User: The target is a thioredoxin family protein from Gracilibacillus.

Target sequence: MEDQRIDVYISDNNTECERLVDFLQEADISFTLKNTTENKQHLTDLQKNNIYLTPAIIIDDHYQVIGFQPDKIRRFLRK

Starting antibody Fv, numbered sequentially along each chain: VH: QVQLKQSGPGLVQPGGSLSITCTVSGFSLTKYTVHWVRQSPGKGLEWLGVIWVDGSTNYNTPFTSRLSINKDNSKSQVFFKMNSLQSNDTAIYYCARALKYFGRAFDYWGQGTLVTVSA VL: DIQMTQSPVILSVSPGERVSFSCRASQSVSLGVHWYQQRTNGSPRLLIKYAEDLASGIPSRFSGSGSGTDFTLSINSVESEDIADYYCQQSWNYPFTFGAGTKLELK

A model of the two together, with the target as the first chain:
Amino acid sequence: MEDQRIDVYISDNNTECERLVDFLQEADISFTLKNTTENKQHLTDLQKNNIYLTPAIIIDDHYQVIGFQPDKIRRFLRK
Amino acid sequence: QVQLKQSGPGLVQPGGSLSITCTVSGFSLTKYTVHWVRQSPGKGLEWLGVIWVDGSTNYNTPFTSRLSINKDNSKSQVFFKMNSLQSNDTAIYYCARALKYFGRAFDYWGQGTLVTVSA
Amino acid sequence: DIQMTQSPVILSVSPGERVSFSCRASQSVSLGVHWYQQRTNGSPRLLIKYAEDLASGIPSRFSGSGSGTDFTLSINSVESEDIADYYCQQSWNYPFTFGAGTKLELK
Repeated sequence: MEDQRIDVYISDNNTECERLVDFLQEADISFTLKNTTENKQHLTDLQKNNIYLTPAIIIDDHYQVIGFQPDKIRRFLRK
Repeated sequence: QVQLKQSGPGLVQPGGSLSITCTVSGFSLTKYTVHWVRQSPGKGLEWLGVIWVDGSTNYNTPFTSRLSINKDNSKSQVFFKMNSLQSNDTAIYYCARALKYFGRAFDYWGQGTLVTVSA
Repeated sequence: DIQMTQSPVILSVSPGERVSFSCRASQSVSLGVHWYQQRTNGSPRLLIKYAEDLASGIPSRFSGSGSGTDFTLSINSVESEDIADYYCQQSWNYPFTFGAGTKLELK
């Protein structure tokens, strides 16, 4: 089975970002972490998707979940 | 299963040094951080420091001059060393696991190491 | 340093009762509060992370709420195995700090 491409956008000093990353790691989900505070290109990429809030997750370059919404994230994860 | 096992209790003379080895199993030190926390009747639970997956550390300010945390990923061991102990350093010392990226909550703890500093 | 103040010092309850533990931070810590149980002669055990997220393997009778400065841990029906000390910990700023604890005991 092909792995999903999961991009996780975070910023520093944001407990909702910590909750999202904690959820994904505990669920043993592979993801790419993109810190918008440390690298402005990540912020630019996020804003190109019309997203202005962290945390945000983009799955397979298509499905977007803004904020920490574990039930919504589960709907887009392959089994 | 996740387990953190600490080396046994210590008796330290004033001015002496403390060394504790935390041997972990069921997880990799390349995927989780390890924190050190002590517990004493006078100060309760007190965070001492962390070693990150890349080997970098953060120490609680009062301990920066006398605390050193190191690890060996291949042996699954974390090494805690503190120098210049005094009687108010008598406590139970714990190693505890936290997540790789943020290291905020401690989901598994060692059994604790009682360290007594003689008066 | 951020001070974490727990109240009361001791809670005495009968089995089956609902109990709540209070934790107050000296400044806003957002959702960065975690709760631990420590039984006599045991190590701390994580119950709740980020104010309200139940840790793995923790019974659903435990719950948490709050944000900012005021946080609550609740047990909706106390069991005898819940007799322990309970601690809150903030992770908003270094150094991480713990409350002094609340002891839960049976009447």

Advisor: Every structure and every effect on binding described here comes from computation rather than experiment.

User: What does H:F102L do in the first round?

Advisor: Computed binding goes down. H:F102, in CDR-H3 of the heavy chain (H:), lies against E18 and V21 on a target helix (target residues carry no prefix). Leucine reaches the same residues, so it may simply cover them less well than a broad ring. Nearby, H:Y101 gains contact with Q25, while H:K31 trades its backbone hydrogen bond to Q25 for a salt bridge with D28.

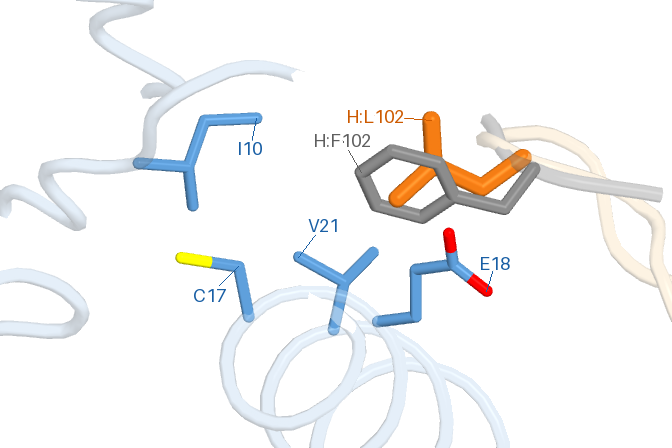
H:F102L beside target I10, C17, E18 and V21, with the old side chain gray, the new one orange and target residues blue. Dashes in these pictures mark polar contacts in a single prediction; the description keeps to bonds found in a majority of the models.

User: And L:D53P, on the light chain?

Advisor: The modelled interaction gets weaker. L:D53, in CDR-L2, forms a salt bridge with R19. Proline still touches that arginine but has no charge to pair with it, which probably explains the loss. The starting design remains the parent sequence.

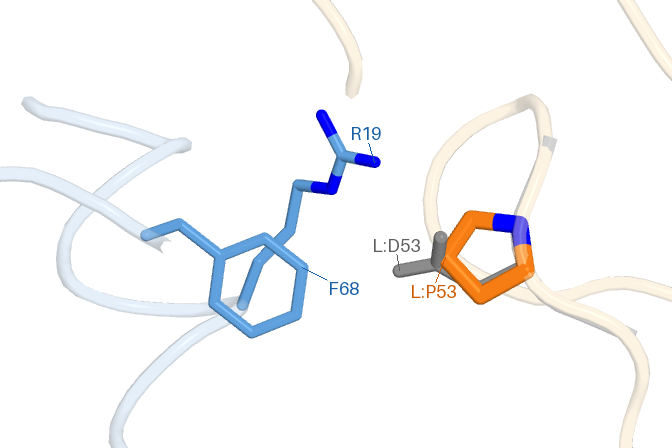
L:D53P with target R19 and F68.

User: What happens with L:S30Q?

Advisor: Computed binding goes up, and the change enters the parent sequence. In CDR-L1, serine touches T15 and hydrogen-bonds to it. Glutamine keeps those contacts and adds hydrogen bonds to the backbone of N13 and T15, where a target loop leads into the helix. Its longer reach seems to put an amide where that backbone can use it. L:L31 also comes to rest against E16.

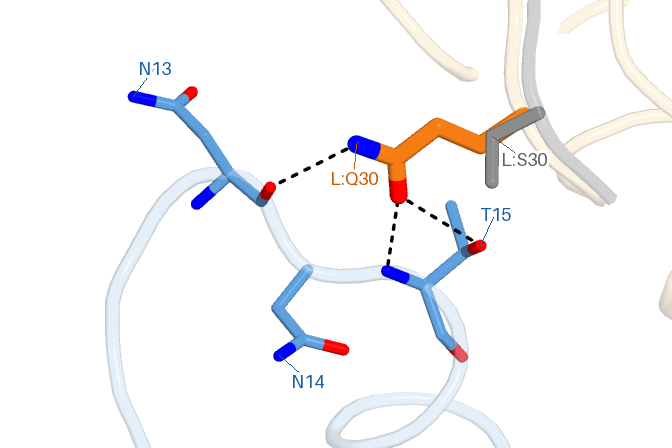
L:S30Q with target N13, N14 and T15.

User: How does H:F102S fare?

Advisor: It weakens the modelled interaction. In the current parent sequence, the phenylalanine touches I10 as well as E18 and V21. Serine only grazes E18, D22 and Q25, and is probably too small and polar to cover the hydrophobic surface of I10 and V21.

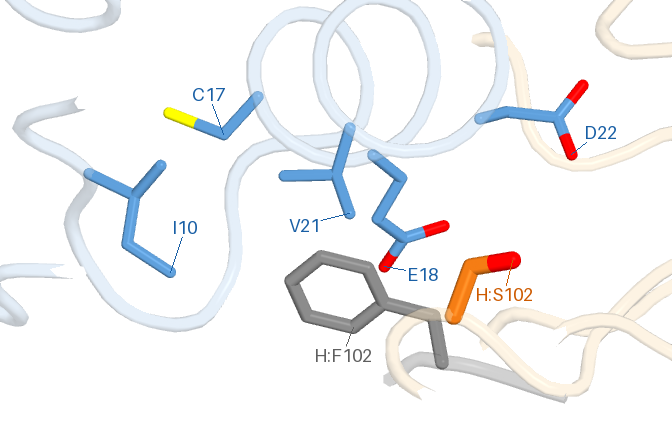
H:F102S with target I10, C17, E18, V21 and D22.

User: What about L:Y50K?

Advisor: Computed binding goes down sharply. L:Y50, in CDR-L2, hydrogen-bonds to E18 and lies across E18, R19 and D22. The lysine variant has no reliable predicted pose, so its contacts are unknown. Plausibly, a flexible cation cannot replace a flat ring here, especially next to the positive R19.

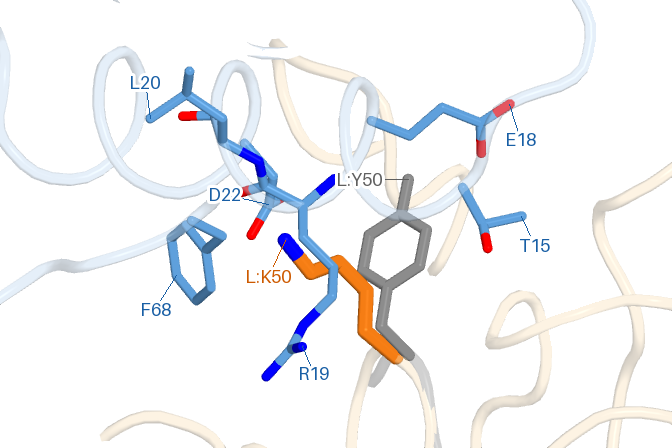
L:Y50K laid onto the parent sequence's pose, with target T15, E18, R19, L20, D22 and F68.

User: What comes of L:S91H?

Advisor: The modelled interaction gets much weaker. L:S91, in CDR-L3, has no consistent contact with the target. Histidine just brushes E18, and H:F102 loses touch with I10. The larger side chain may crowd the neighboring heavy-chain loop, but these small shifts do not explain so large a drop.

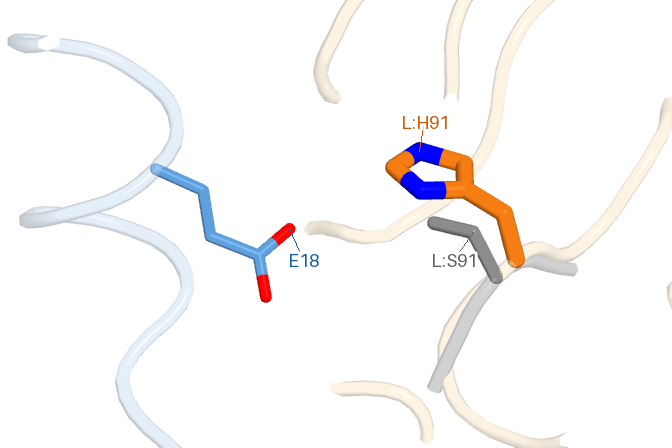
L:S91H with target E18.

User: What is the effect of H:F102I?

Advisor: Down goes computed binding. Isoleucine keeps E18 and V21 but does not reach I10. Since leucine and serine also fall short of phenylalanine, the position appears to need the size and flatness of the ring as well as hydrophobicity.

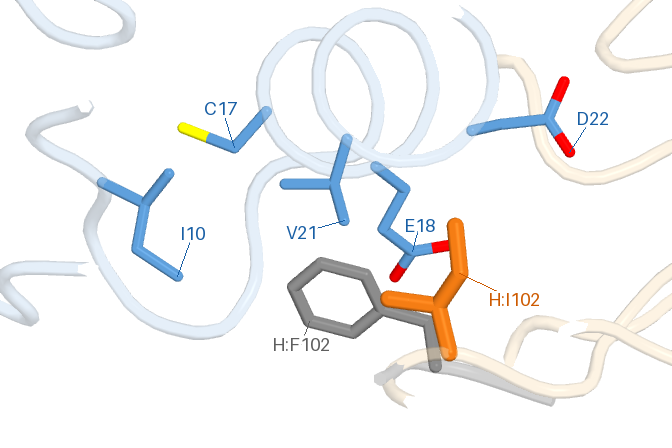
H:F102I with target I10, C17, E18, V21 and D22.

User: And next door, H:Y101L?

Advisor: Computed binding stays about the same, so the parent sequence keeps tyrosine. That CDR-H3 ring covers a hydrophobic patch made of V21, F31 and L33. Leucine gives up L33, holds V21 and F31, and gains both contact with Q25 and a backbone hydrogen bond to it. The gains and losses may roughly cancel.

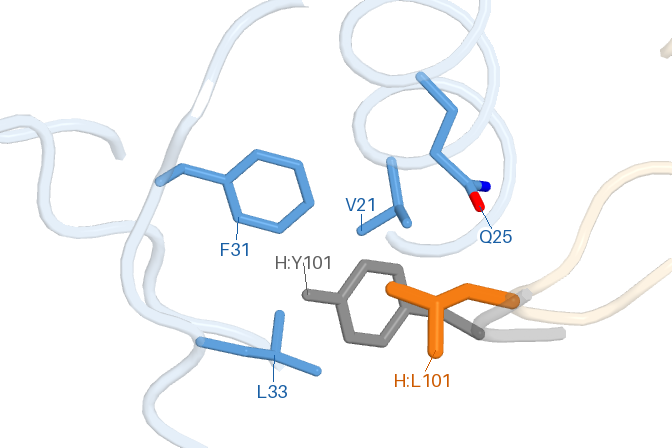
H:Y101L with target V21, Q25, F31 and L33.

User: What does L:K49Y do?

Advisor: It makes the modelled interaction far weaker. Although L:K49 is a framework residue, it rests against D22 and forms salt bridges with D22 and E26. The tyrosine variant cannot be placed on the target with confidence. Removing the positive charge that faces this acidic pair is a likely cause, though the ring's bulk could also matter.

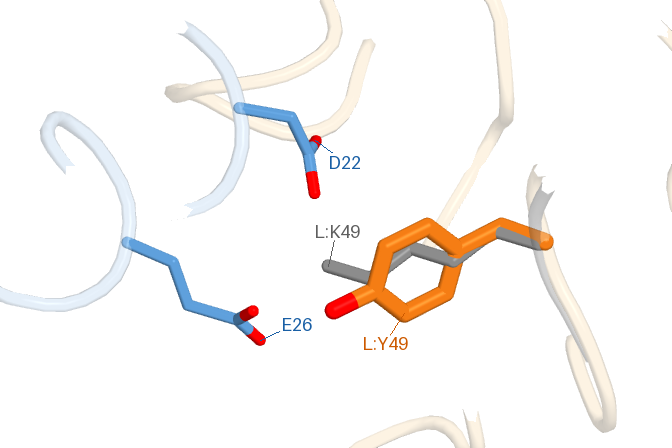
L:K49Y laid onto the parent sequence's pose, with target D22 and E26.

User: How does H:L99Y turn out?

Advisor: The modelled interaction gets stronger, and the parent sequence now carries H:L99Y alongside L:S30Q. Leucine at this CDR-H3 position touches D22 and Q25. Tyrosine keeps both and extends to E26, a turn along the helix from D22. A larger ring with a polar tip probably suits this polar surface better.

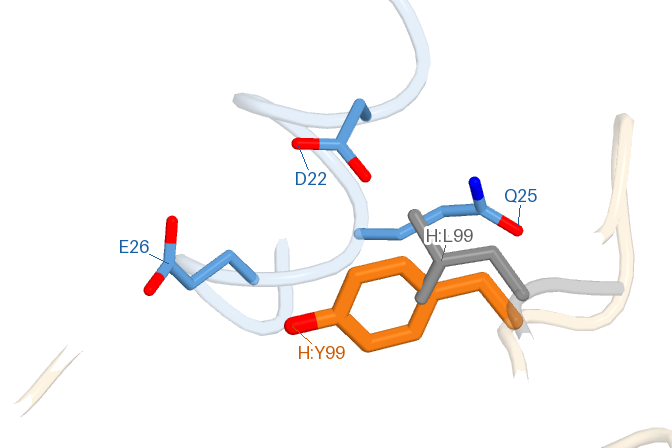
H:L99Y with target D22, Q25 and E26.

User: What about H:Y101V?

Advisor: There is little change in computed binding, and tyrosine stays. In this parent sequence, H:Y101 touches V21, Q25, F31 and L33, and its backbone hydrogen-bonds to Q25. Valine retains V21, Q25 and that bond while losing F31 and L33. Together with the leucine result, this suggests that reaching the far side of the patch adds little.

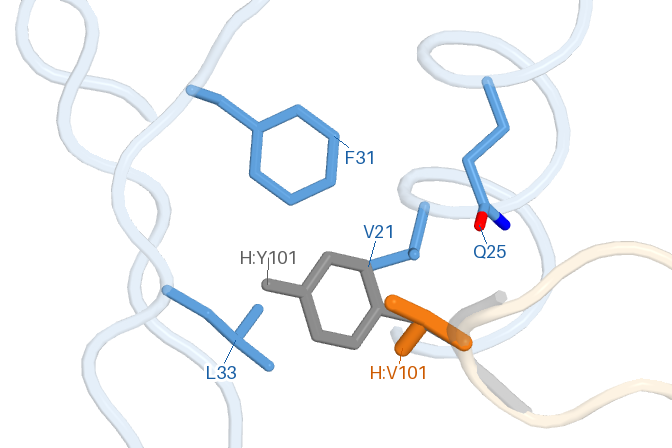
H:Y101V with target V21, Q25, F31 and L33.

User: What happens with L:Q30N?

Advisor: Computed binding goes down. Asparagine still touches and hydrogen-bonds to T15, but the bonds to the N13 and T15 backbone disappear, and L:D53 lies less closely against R19. Asparagine offers the same amide on a side chain one carbon shorter, which supports the idea that glutamine's reach is what counts.

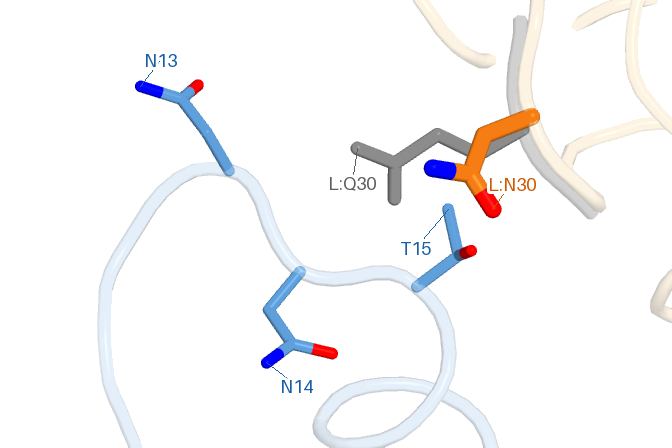
L:Q30N with target N13, N14 and T15.

User: And L:L31D?

Advisor: The result is a weaker modelled interaction. L:L31, in CDR-L1, touches E16 and makes a backbone hydrogen bond to T15. Aspartate exchanges these for a salt bridge with R19. Elsewhere, H:K31 replaces H:Y101 at Q25, L:K49 loosens against D22, and L:Y50 picks up T15. R19 already pairs with L:E52 and L:D53, so another acid may add too little to offset the losses.

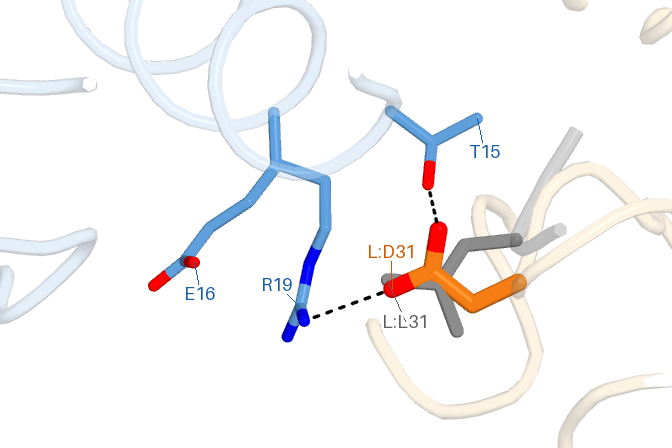
L:L31D with target T15, E16 and R19.

User: How does H:Y99T do?

Advisor: Computed binding goes down. Where tyrosine spans D22, Q25 and E26, threonine hydrogen-bonds to D22 and touches Q25 but misses E26. H:D107 now sits near E26, placing like charges together. Again H:K31 replaces H:Y101 at Q25 and L:K49 loosens against D22. As with leucine, less coverage of the helix seems to be a disadvantage.

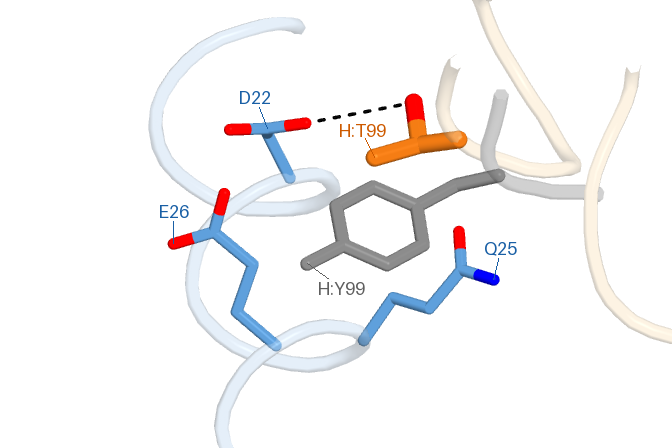
H:Y99T with target D22, Q25 and E26.

User: What does L:Y50R give?

Advisor: A much weaker modelled interaction. Tyrosine's hydrogen bond to E18 and its contacts with E18, R19 and D22 have no counterpart to inspect, because the arginine variant yields no trustworthy pose. As with lysine, the nearby acids do not appear to make a positive charge a substitute for the ring.

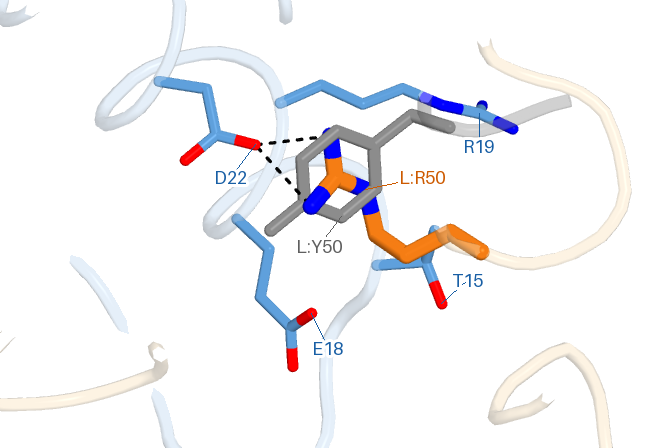
L:Y50R laid onto the parent sequence's pose, with target T15, E18, R19 and D22.

User: What about L:D53Y?

Advisor: Computed binding goes down. Aspartate both touches R19 and forms a salt bridge with it. Tyrosine keeps the contact, hydrogen-bonds to R19 and reaches F68, while L:E52 lies less closely against R19. Both proline and tyrosine remove the negative charge, so the salt bridge looks more valuable than added surface.

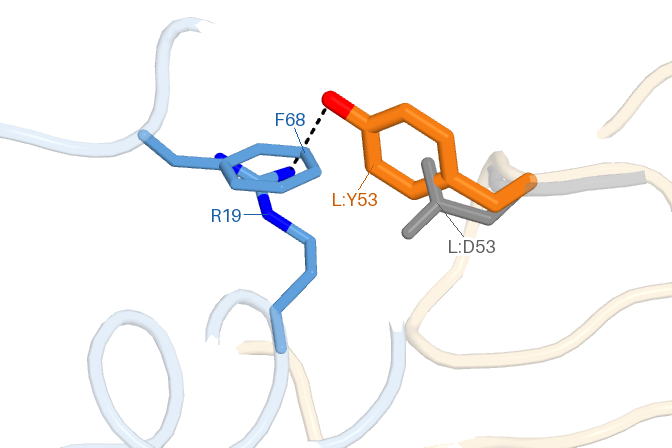
L:D53Y with target R19 and F68.

User: And L:Y50K, now that the parent sequence includes H:L99Y?

Advisor: Once more the modelled interaction gets far weaker. The tyrosine's contacts with E18, R19 and D22 give way to a complex too uncertain to interpret. The heavy-chain change evidently does not make up for losing this ring.

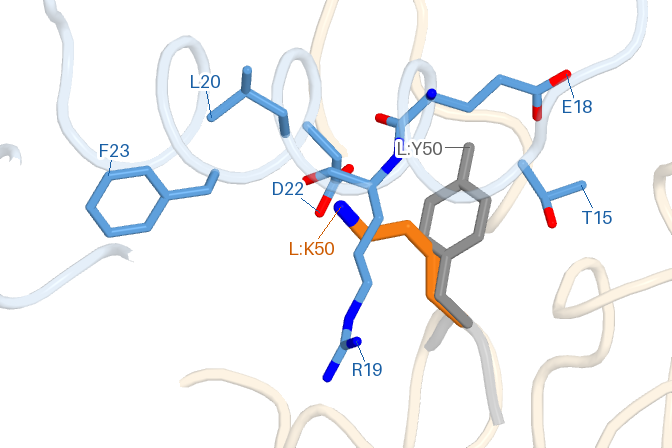
L:Y50K laid onto the parent sequence's pose, with target T15, E18, R19, L20, D22 and F23.

User: What does H:A105Y do?

Advisor: Computed binding goes up, and the change is kept. Alanine at this CDR-H3 position makes no lasting contact with the target, whereas tyrosine lies against D22 and hydrogen-bonds to it. H:Y99 and L:K49 no longer rest on D22, though the lysine keeps its salt bridges. L:L31 gains contact with R19 as L:E52 loosens there. The new ring probably helps by supplying both surface and a hydrogen-bond donor.

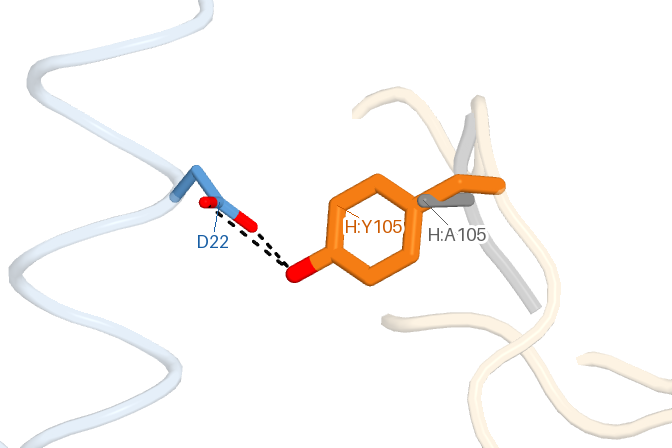
H:A105Y with target D22.

User: Which design is best overall?

Advisor: The one carrying L:S30Q + H:L99Y + H:A105Y. Its computed binding is far stronger than that of the starting design, and its interface is predicted with confidence.

Final sequence: VH: QVQLKQSGPGLVQPGGSLSITCTVSGFSLTKYTVHWVRQSPGKGLEWLGVIWVDGSTNYNTPFTSRLSINKDNSKSQVFFKMNSLQSNDTAIYYCARAYKYFGRYFDYWGQGTLVTVSA VL: DIQMTQSPVILSVSPGERVSFSCRASQSVQLGVHWYQQRTNGSPRLLIKYAEDLASGIPSRFSGSGSGTDFTLSINSVESEDIADYYCQQSWNYPFTFGAGTKLELK

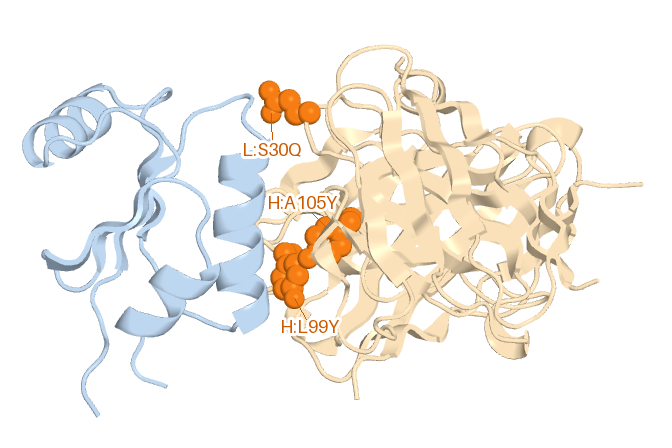
The whole final complex, with the target pale blue, the binder pale orange and the side chains that differ from the start as orange spheres.

User: So what does this target want from a binder?

Advisor: The predictions favor aromatic rings along the helix from T15 to E26, supported by matching charges. L:Y50 covers E18, R19 and D22, H:F102 covers E18 and V21, H:Y99 covers Q25 and E26, and H:Y105 hydrogen-bonds to D22. L:K49 supplies a positive charge for D22 and E26, while L:D53 supplies a negative one for R19. H:R104 and L:E52 also pair with E18 and R19 respectively, and L:W92 touches N13 and T15, though these positions are untested.

Near the start of the helix, the predictions favor glutamine at L:30, long enough to reach the target backbone, and leucine over aspartate at L:31. H:101 is more tolerant, with tyrosine, leucine and valine faring alike.

They argue most strongly against lysine or arginine at L:50, tyrosine at L:49 and histidine at L:91. They also disfavor smaller side chains at H:99, H:102 and L:30, and removing the acid at L:53.